# Mutating a nanobody against an enterococcal DUF2316 protein

The target is a DUF2316 domain-containing protein from an unclassified Enterococcus. Its binding site combines the N-terminus with nearby loops and parts of helices.

Target sequence: MSLTPQEMQATRTSFQENITLLNQSFEEIAQALNTSAAYVQAVANLDAVHIEDPWILKNYLEGQLQHSGKKPIPFTALKGDFHQYWFLDSQRIESGKLERSN

Starting nanobody (VHH): QVQLQESGGGLVQAGGSLRLSCAASGSTISTYFMGWYRQAPGKQRELVAVIYKDRTSYADSVKGRFTISRDNAKNTVYLQMDSLRPEDTAVYYCNADKGLYNYDDYWGQGTQVTVSS

A model of the two together, with the target as the first chain:
Amino acid sequence: MSLTPQEMQATRTSFQENITLLNQSFEEIAQALNTSAAYVQAVANLDAVHIEDPWILKNYLEGQLQHSGKKPIPFTALKGDFHQYWFLDSQRIESGKLERSN
Amino acid sequence: QVQLQESGGGLVQAGGSLRLSCAASGSTISTYFMGWYRQAPGKQRELVAVIYKDRTSYADSVKGRFTISRDNAKNTVYLQMDSLRPEDTAVYYCNADKGLYNYDDYWGQGTQVTVSS
């Protein structure tokens, strides 16, 4: 169950657009998610160590945008209830933390 | 580069059992989605079972009869097939898929399973 190259590029673009809209630095996002700025950039580029980590970043961005009264830019992949996917660790996603990876 | 070699196929009577093996080389498979697919003549290839870490998923048609497992020390994936039926007759293929965010998968050559009534 792999994303197509087109879906992967659209997802990277959606991350970039939502991060820009949120107007937080990678350092600010990393601090909130308990990781490094380099790892936040890696996750946004779909170079994550854990397949859950793009979901964690997505949930953070959407939550922060909604809290600030901004409408998140939708994702075309990473859709639906992550609890429904048998291969995802929902406890990790619910933790809302990337922790250090590397 | 992952190379996959299936074995264990053959002719078996309905109600019987077979165990397929998929030996991987070139890379460790512990972090891959490892799967078994099958293709009967004139039909599309269909997913049978998949394993990722300690999690598995099965096609409805094989639940309770087939068990996928993995031995990371041997870099090998297995499909235990019990209570075989004639409709299980197909070429069975092993697949290694590096993950959701990588368009990079590998296939074995296939092993024939034939279930006679």

Every structure and outcome here comes from computation, with nothing measured at the bench. Numbering is sequential along each chain and follows no antibody scheme.

In the starting model, the binder's CDR1 and CDR2 loops gather around target I51, W86 and F87. CDR3 runs along the target's N-terminus and reaches a hydrophobic patch formed by L3, L46, I51, P54 and L78. Each round mutates the working design, meaning the best so far, and is judged against it.

## Round 1: L100V+Y101P

Problem: Say we engineer L100V+Y101P into the binder. Gain, loss, or no real change in binding?

Solution: A large predicted loss. In CDR3, L100 forms a backbone hydrogen bond with target L3, while Y101 covers the hydrophobic patch and hydrogen-bonds to the backbone of target I51. The mutant cannot be placed reliably. Losing the tyrosine ring is a plausible cause, though valine may contribute.

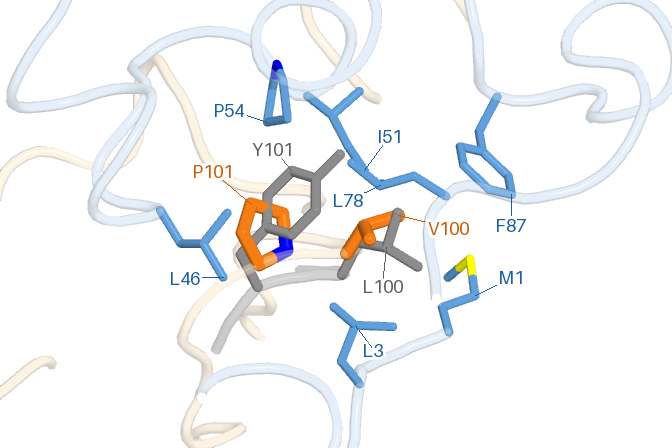
L100V+Y101P near target L3, L46 and I51, with old side chains gray, new ones orange and target residues blue. The close-ups each come from a single predicted structure, whose polar contacts are dashed; only those that persist from model to model count as bonds in the text.

## Round 2: Y101R

Problem: With Y101R, would the binder hold the target more firmly?

Solution: No, less firmly, according to the prediction. No dependable binding arrangement emerges. Arginine is flexible and charged, which probably suits the nonpolar patch less well than a flat aromatic ring does.

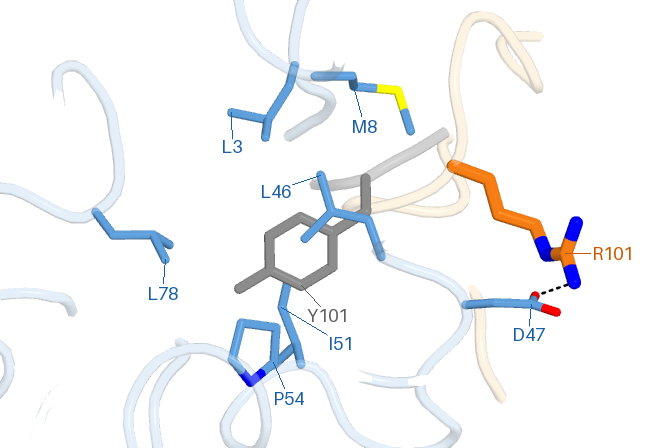
Y101R beside target L3, L46, I51 and P54.

## Round 3: R55I+G99S

Problem: Might the R55I+G99S variant be expected to bind more poorly?

Solution: Yes, far poorer binding is expected. R55 in CDR2 forms a salt bridge with target E52, lies against W86 and F87, and hydrogen-bonds to the F87 backbone. In CDR3, the G99 backbone bonds to target S2. The mutant's placement is uncertain, and either mutation could be responsible.

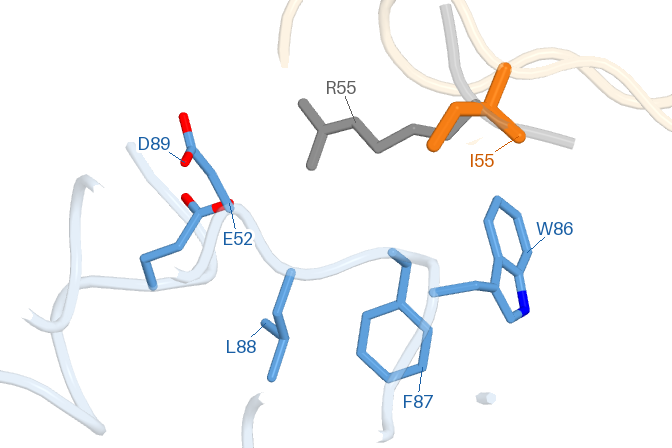
R55I near target E52, W86 and F87.

## Round 4: S57H+Y103P

Problem: Would you expect S57H+Y103P to loosen the binder's hold?

Solution: No, it tightens the predicted hold, and both mutations join the working design. H57 in CDR2 touches target W86, as serine does. In CDR3, Y103 rests on target T4 and P5, whereas P103 meets P5 and M8. Histidine may offer W86 more surface, and proline may steady the loop, but their effects cannot be separated.

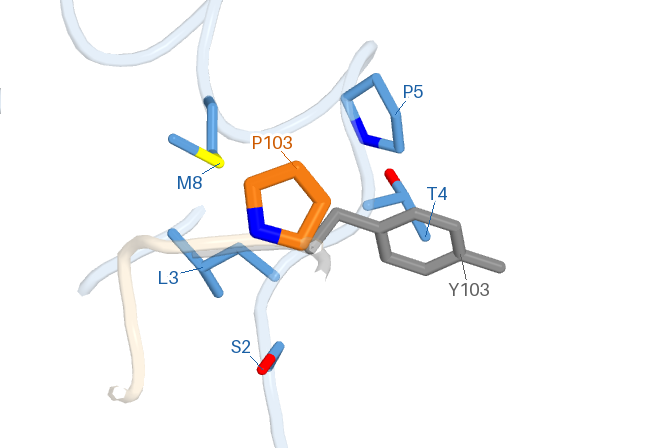
Y103P beside target T4, P5 and M8.

## Round 5: Y52I

Problem: Say we introduce Y52I. Gain, loss, or no real change?

Solution: A predicted loss. This CDR2 position trades target I51 for F87 while keeping W86. Binder K53 and R55 gain salt bridges to target E52 and D89, but binder F33 loses target W86 and P103 loses M8. The new charge pairs apparently fail to compensate for the disturbed packing.

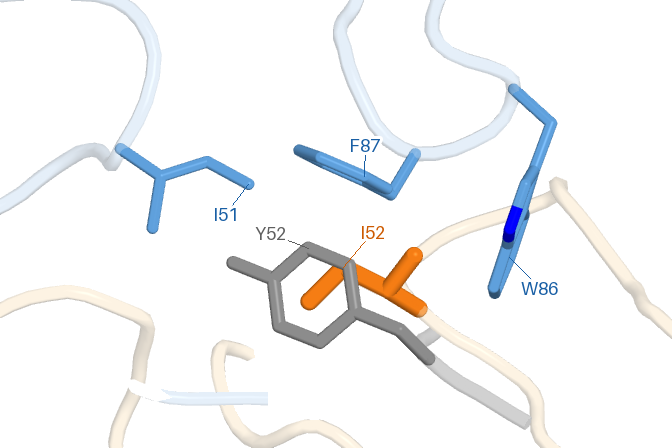
Y52I against target I51, W86 and F87.

## Round 6: L100F

Problem: Would a binder carrying L100F grip the target more firmly?

Solution: Yes, more firmly in the model, so F100 is kept. It preserves leucine's contact with target S2 and backbone bond to L3, and also reaches I51 and F87, nonpolar partners that suit a phenyl ring. Elsewhere, binder D97 gains packing against target M1, while P103 loses M8.

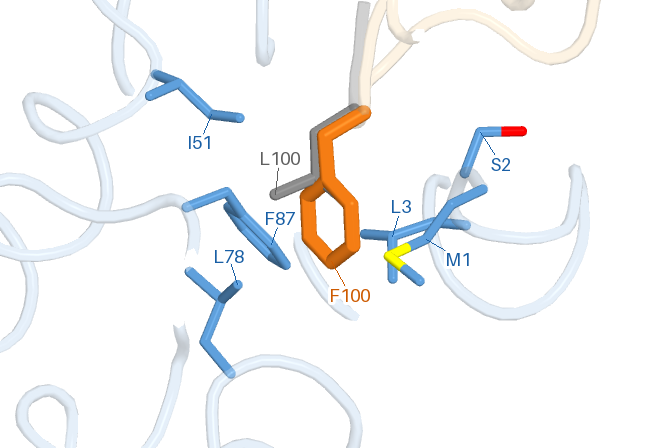
L100F among target S2, L3, I51 and F87.

## Round 7: H57I+Y101A

Problem: Might H57I+Y101A bind the target more poorly?

Solution: Yes, much poorer binding is expected. The model finds no convincing complex. Alanine cannot span the patch that Y101 covers, making it the likelier culprit, although replacing the histidine beside target W86 may also matter.

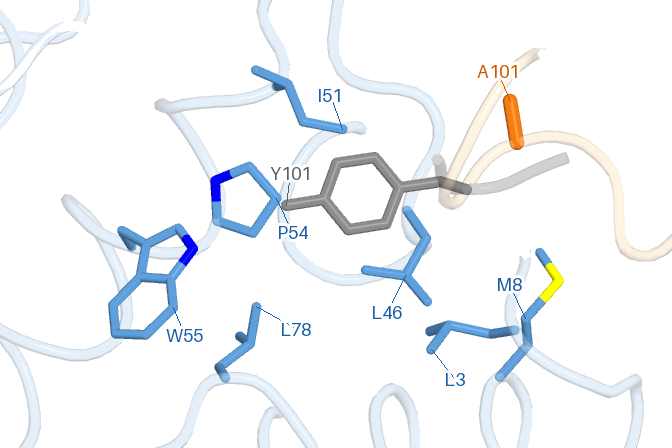
Y101A near target L3, L46, I51 and P54.

## Round 8: F100P

Problem: Would you expect F100P to loosen the hold?

Solution: No, the computed hold tightens, and P100 enters the working design. Proline keeps the backbone bond to target L3 and the contact with I51, but gives up the ring's other packing. Binder G99 gains a hydrogen bond to target S2 and Y101 reaches L78, while binder Y52 and D97 lose target F87 and M1, respectively. Proline's restricted backbone may preshape CDR3, outweighing the lost surface.

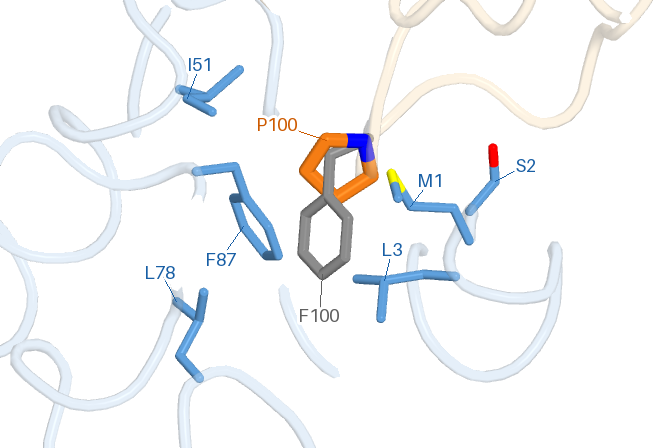
F100P beside target L3, I51 and F87.

## Round 9: F33T+P100V

Problem: Say we build in F33T+P100V. Does binding rise, fall or stay level?

Solution: It is predicted to fall sharply. F33 in CDR1 touches target M1, I51, W86 and F87, and P100 meets L3 and I51. The mutant has no trustworthy placement. A smaller side chain at 33, a looser loop at 100, or both could explain this.

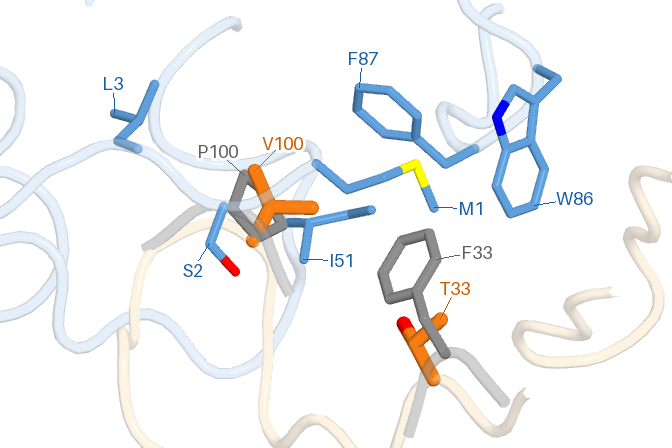
F33T+P100V near target M1, I51, W86 and F87.

## Round 10: D97W+G99Y

Problem: With D97W+G99Y, would the binder hold on more firmly?

Solution: No, far less firmly, by prediction. Both original CDR3 residues hydrogen-bond to target S2, and the variant settles into no reliable arrangement. Bulky rings may crowd the target's N-terminus, or the loop may need glycine's flexibility.

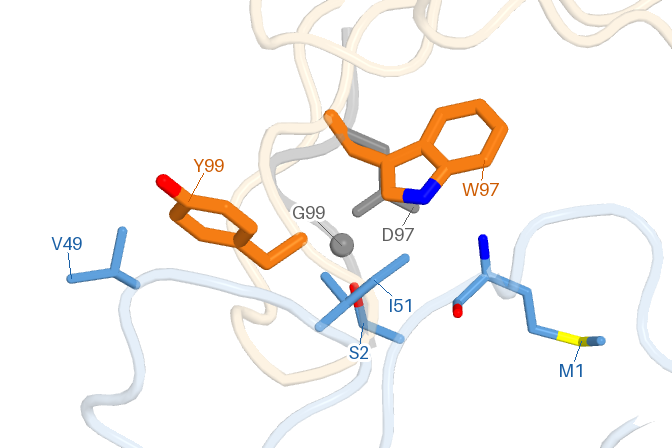
D97W+G99Y near target M1, S2, V49 and I51.

## Round 11: T56I+Y101H

Problem: Might the T56I+Y101H variant bind more poorly?

Solution: Yes, a steep drop is expected. Binder position 56 only grazes target W86 with either residue. H101 keeps target L46, I51 and P54 but loses L3, L78 and the hydrogen bond to I51. The contacts point toward histidine as the cause, though this pair alone cannot establish it.

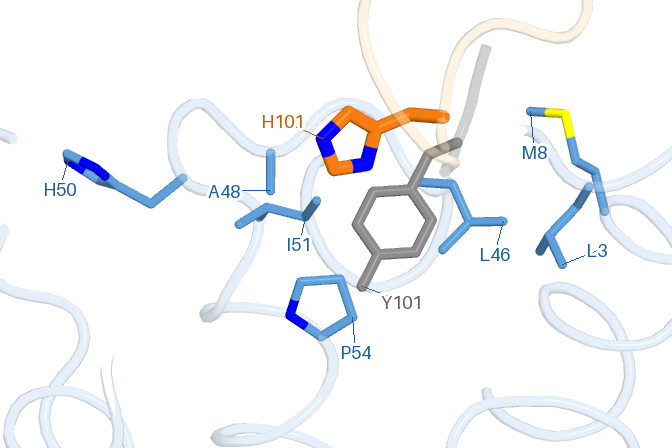
Y101H beside target L3, L46, I51 and P54.

## Round 12: D54T

Problem: Would you expect D54T to weaken the binder's grip?

Solution: No, the predicted grip is about unchanged. Neither residue at this CDR2 position makes lasting contact with the target, which probably explains why removing the charge matters little. The working design keeps D54.

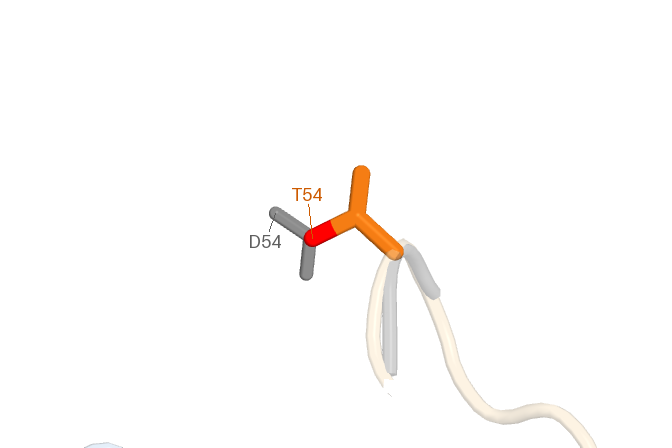
D54T, with no target residue close enough to draw.

## Round 13: Y101W

Problem: Say we engineer in Y101W. Gain, loss, or no real change?

Solution: A computed loss. Tryptophan touches the same patch and keeps the hydrogen bond to target I51, so its own contacts do not explain the result. Binder P100 loses target I51 and R55 loses its salt bridge to E52, suggesting that the larger ring shifts the surrounding fit.

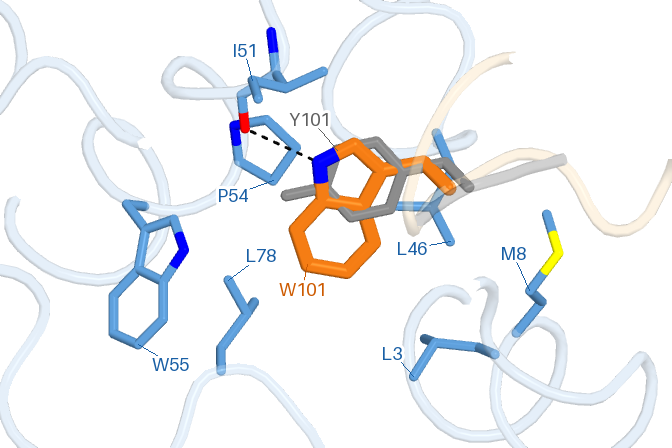
Y101W among target L3, L46, I51, P54 and L78.

## Round 14: Y101H

Problem: Would Y101H alone give a firmer hold?

Solution: No, the modelled hold is far weaker. Histidine again loses target L3, L78 and the bond to the I51 backbone, this time without T56I. Its smaller, more polar ring seems unable to stretch across the patch.

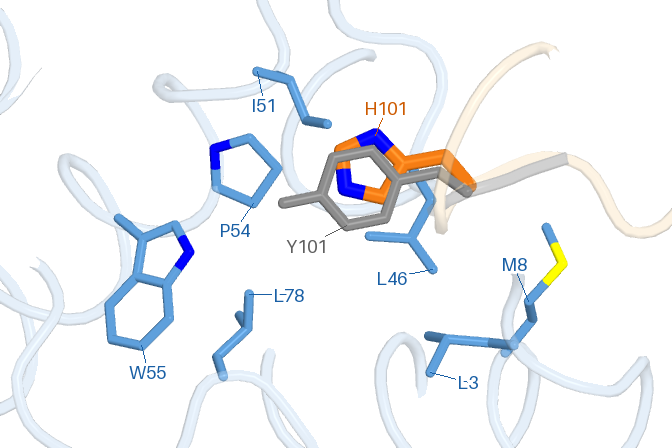
Y101H near target L3, I51, P54 and L78.

## Round 15: D97M+Y101W

Problem: Might D97M+Y101W be expected to bind more poorly?

Solution: Yes, far poorer binding is predicted. W101 again retains tyrosine's contacts. M97 lies against target M1 and S2 but lacks aspartate's hydrogen bond to S2. Binder G99 also loses its bond to S2, and R55 its salt bridge. The drop exceeds that of Y101W alone, suggesting that methionine adds a cost in this pairing.

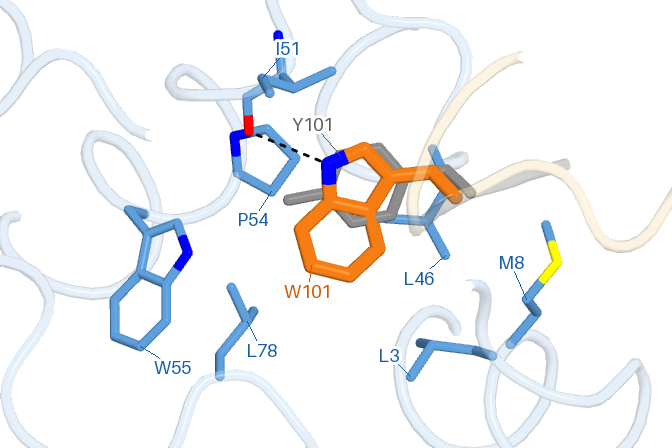
Y101W beside target L46, I51, P54 and L78.

## Round 16: R55K

Problem: Would you expect R55K to loosen the hold?

Solution: No, the predicted hold is much the same, and R55 stays. Lysine still rests on target W86 and F87, without the E52 salt bridge or the bond to the F87 backbone. Laying a long, positively charged side chain against these rings may matter more than either polar link.

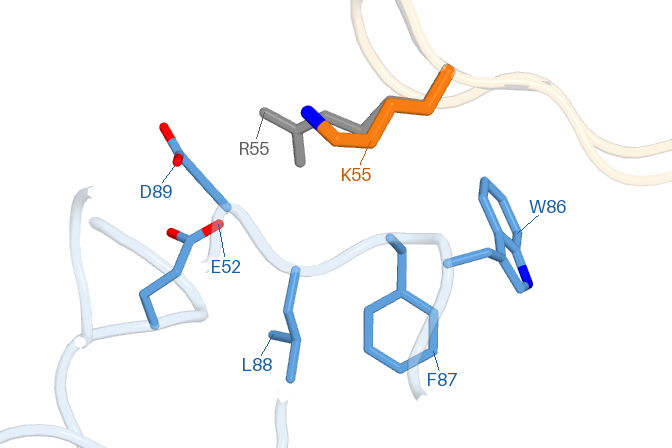
R55K near target E52, W86 and F87.

## Round 17: I29T+K98G

Problem: Say we add I29T+K98G. Gain, loss, or no real change?

Solution: A predicted gain, and both mutations are carried forward. Neither position, in CDR1 and CDR3 respectively, touches the target consistently before or after. Binder D97 now hydrogen-bonds to the target M1 backbone and P100 to S2, while binder D97, G99 and N102 lose their bonds to S2. CDR3 may be settling differently, but the contacts do not clearly explain the gain or single out either mutation.

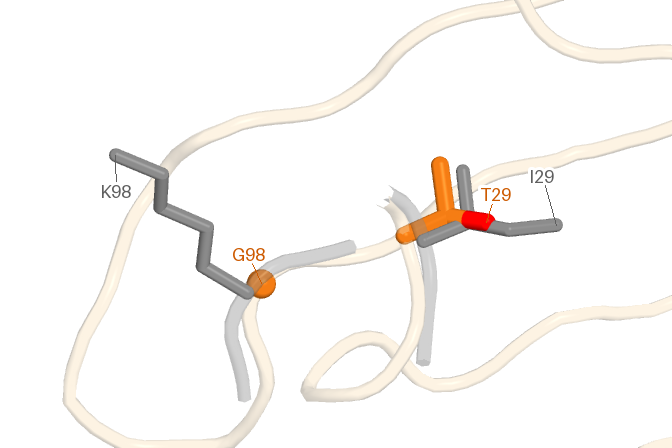
I29T+K98G, with no target residue near enough to show.

## Round 18: F33E

Problem: With F33E, would the binder hold the target more firmly?

Solution: No, much less firmly in the prediction. Phenylalanine nestles against target M1, I51, W86 and F87, whereas glutamate only brushes M1 and W86. The likely penalty is lost packing, together with a charge placed in nonpolar surroundings.

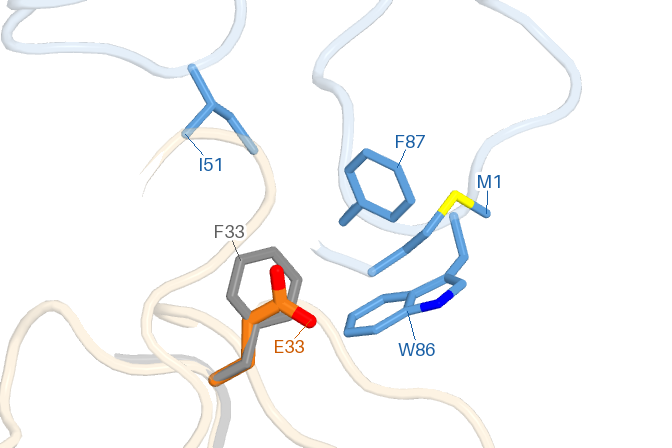
F33E among target M1, I51, W86 and F87.

## The resulting design: I29T+S57H+K98G+L100P+Y103P

The best design comes from round 17. It is predicted to bind far better than the starting nanobody, and its interface is modelled with confidence.

Final sequence: QVQLQESGGGLVQAGGSLRLSCAASGSTTSTYFMGWYRQAPGKQRELVAVIYKDRTHYADSVKGRFTISRDNAKNTVYLQMDSLRPEDTAVYYCNADGGPYNPDDYWGQGTQVTVSS

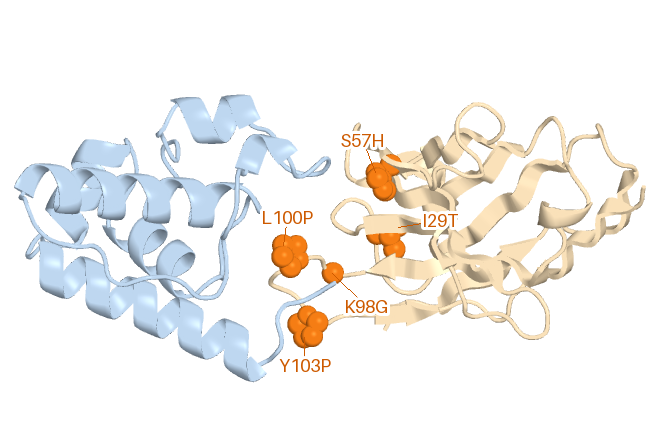
The whole final complex, with the target pale blue, the binder pale orange and side chains that differ from the start as orange spheres.

## What this target wants from a binder

The predictions favor aromatic side chains of the appropriate size on the target's nonpolar surfaces. Binder Y101 spans the patch around target I51 and bonds to its backbone, and histidine, arginine and even tryptophan all fare worse. Binder F33 and Y52 cover target I51 and W86, with support at W86 from binder V50 and H57. At binder position 55, arginine and lysine serve about equally against target W86 and F87.

Along the target's N-terminus, the models favor hydrogen bonding from binder D97 and the CDR3 backbone. Proline at 100 outperforms phenylalanine, which outperforms leucine, so loop shape may count as much as contact area. S57H+Y103P and I29T+K98G are supported only as pairs.

The predictions argue against glutamate at 33, isoleucine at 52, bulky rings at 97 and 99 together, and every replacement tried for Y101. They favor keeping the aromatic contacts intact while adjusting the loops around them.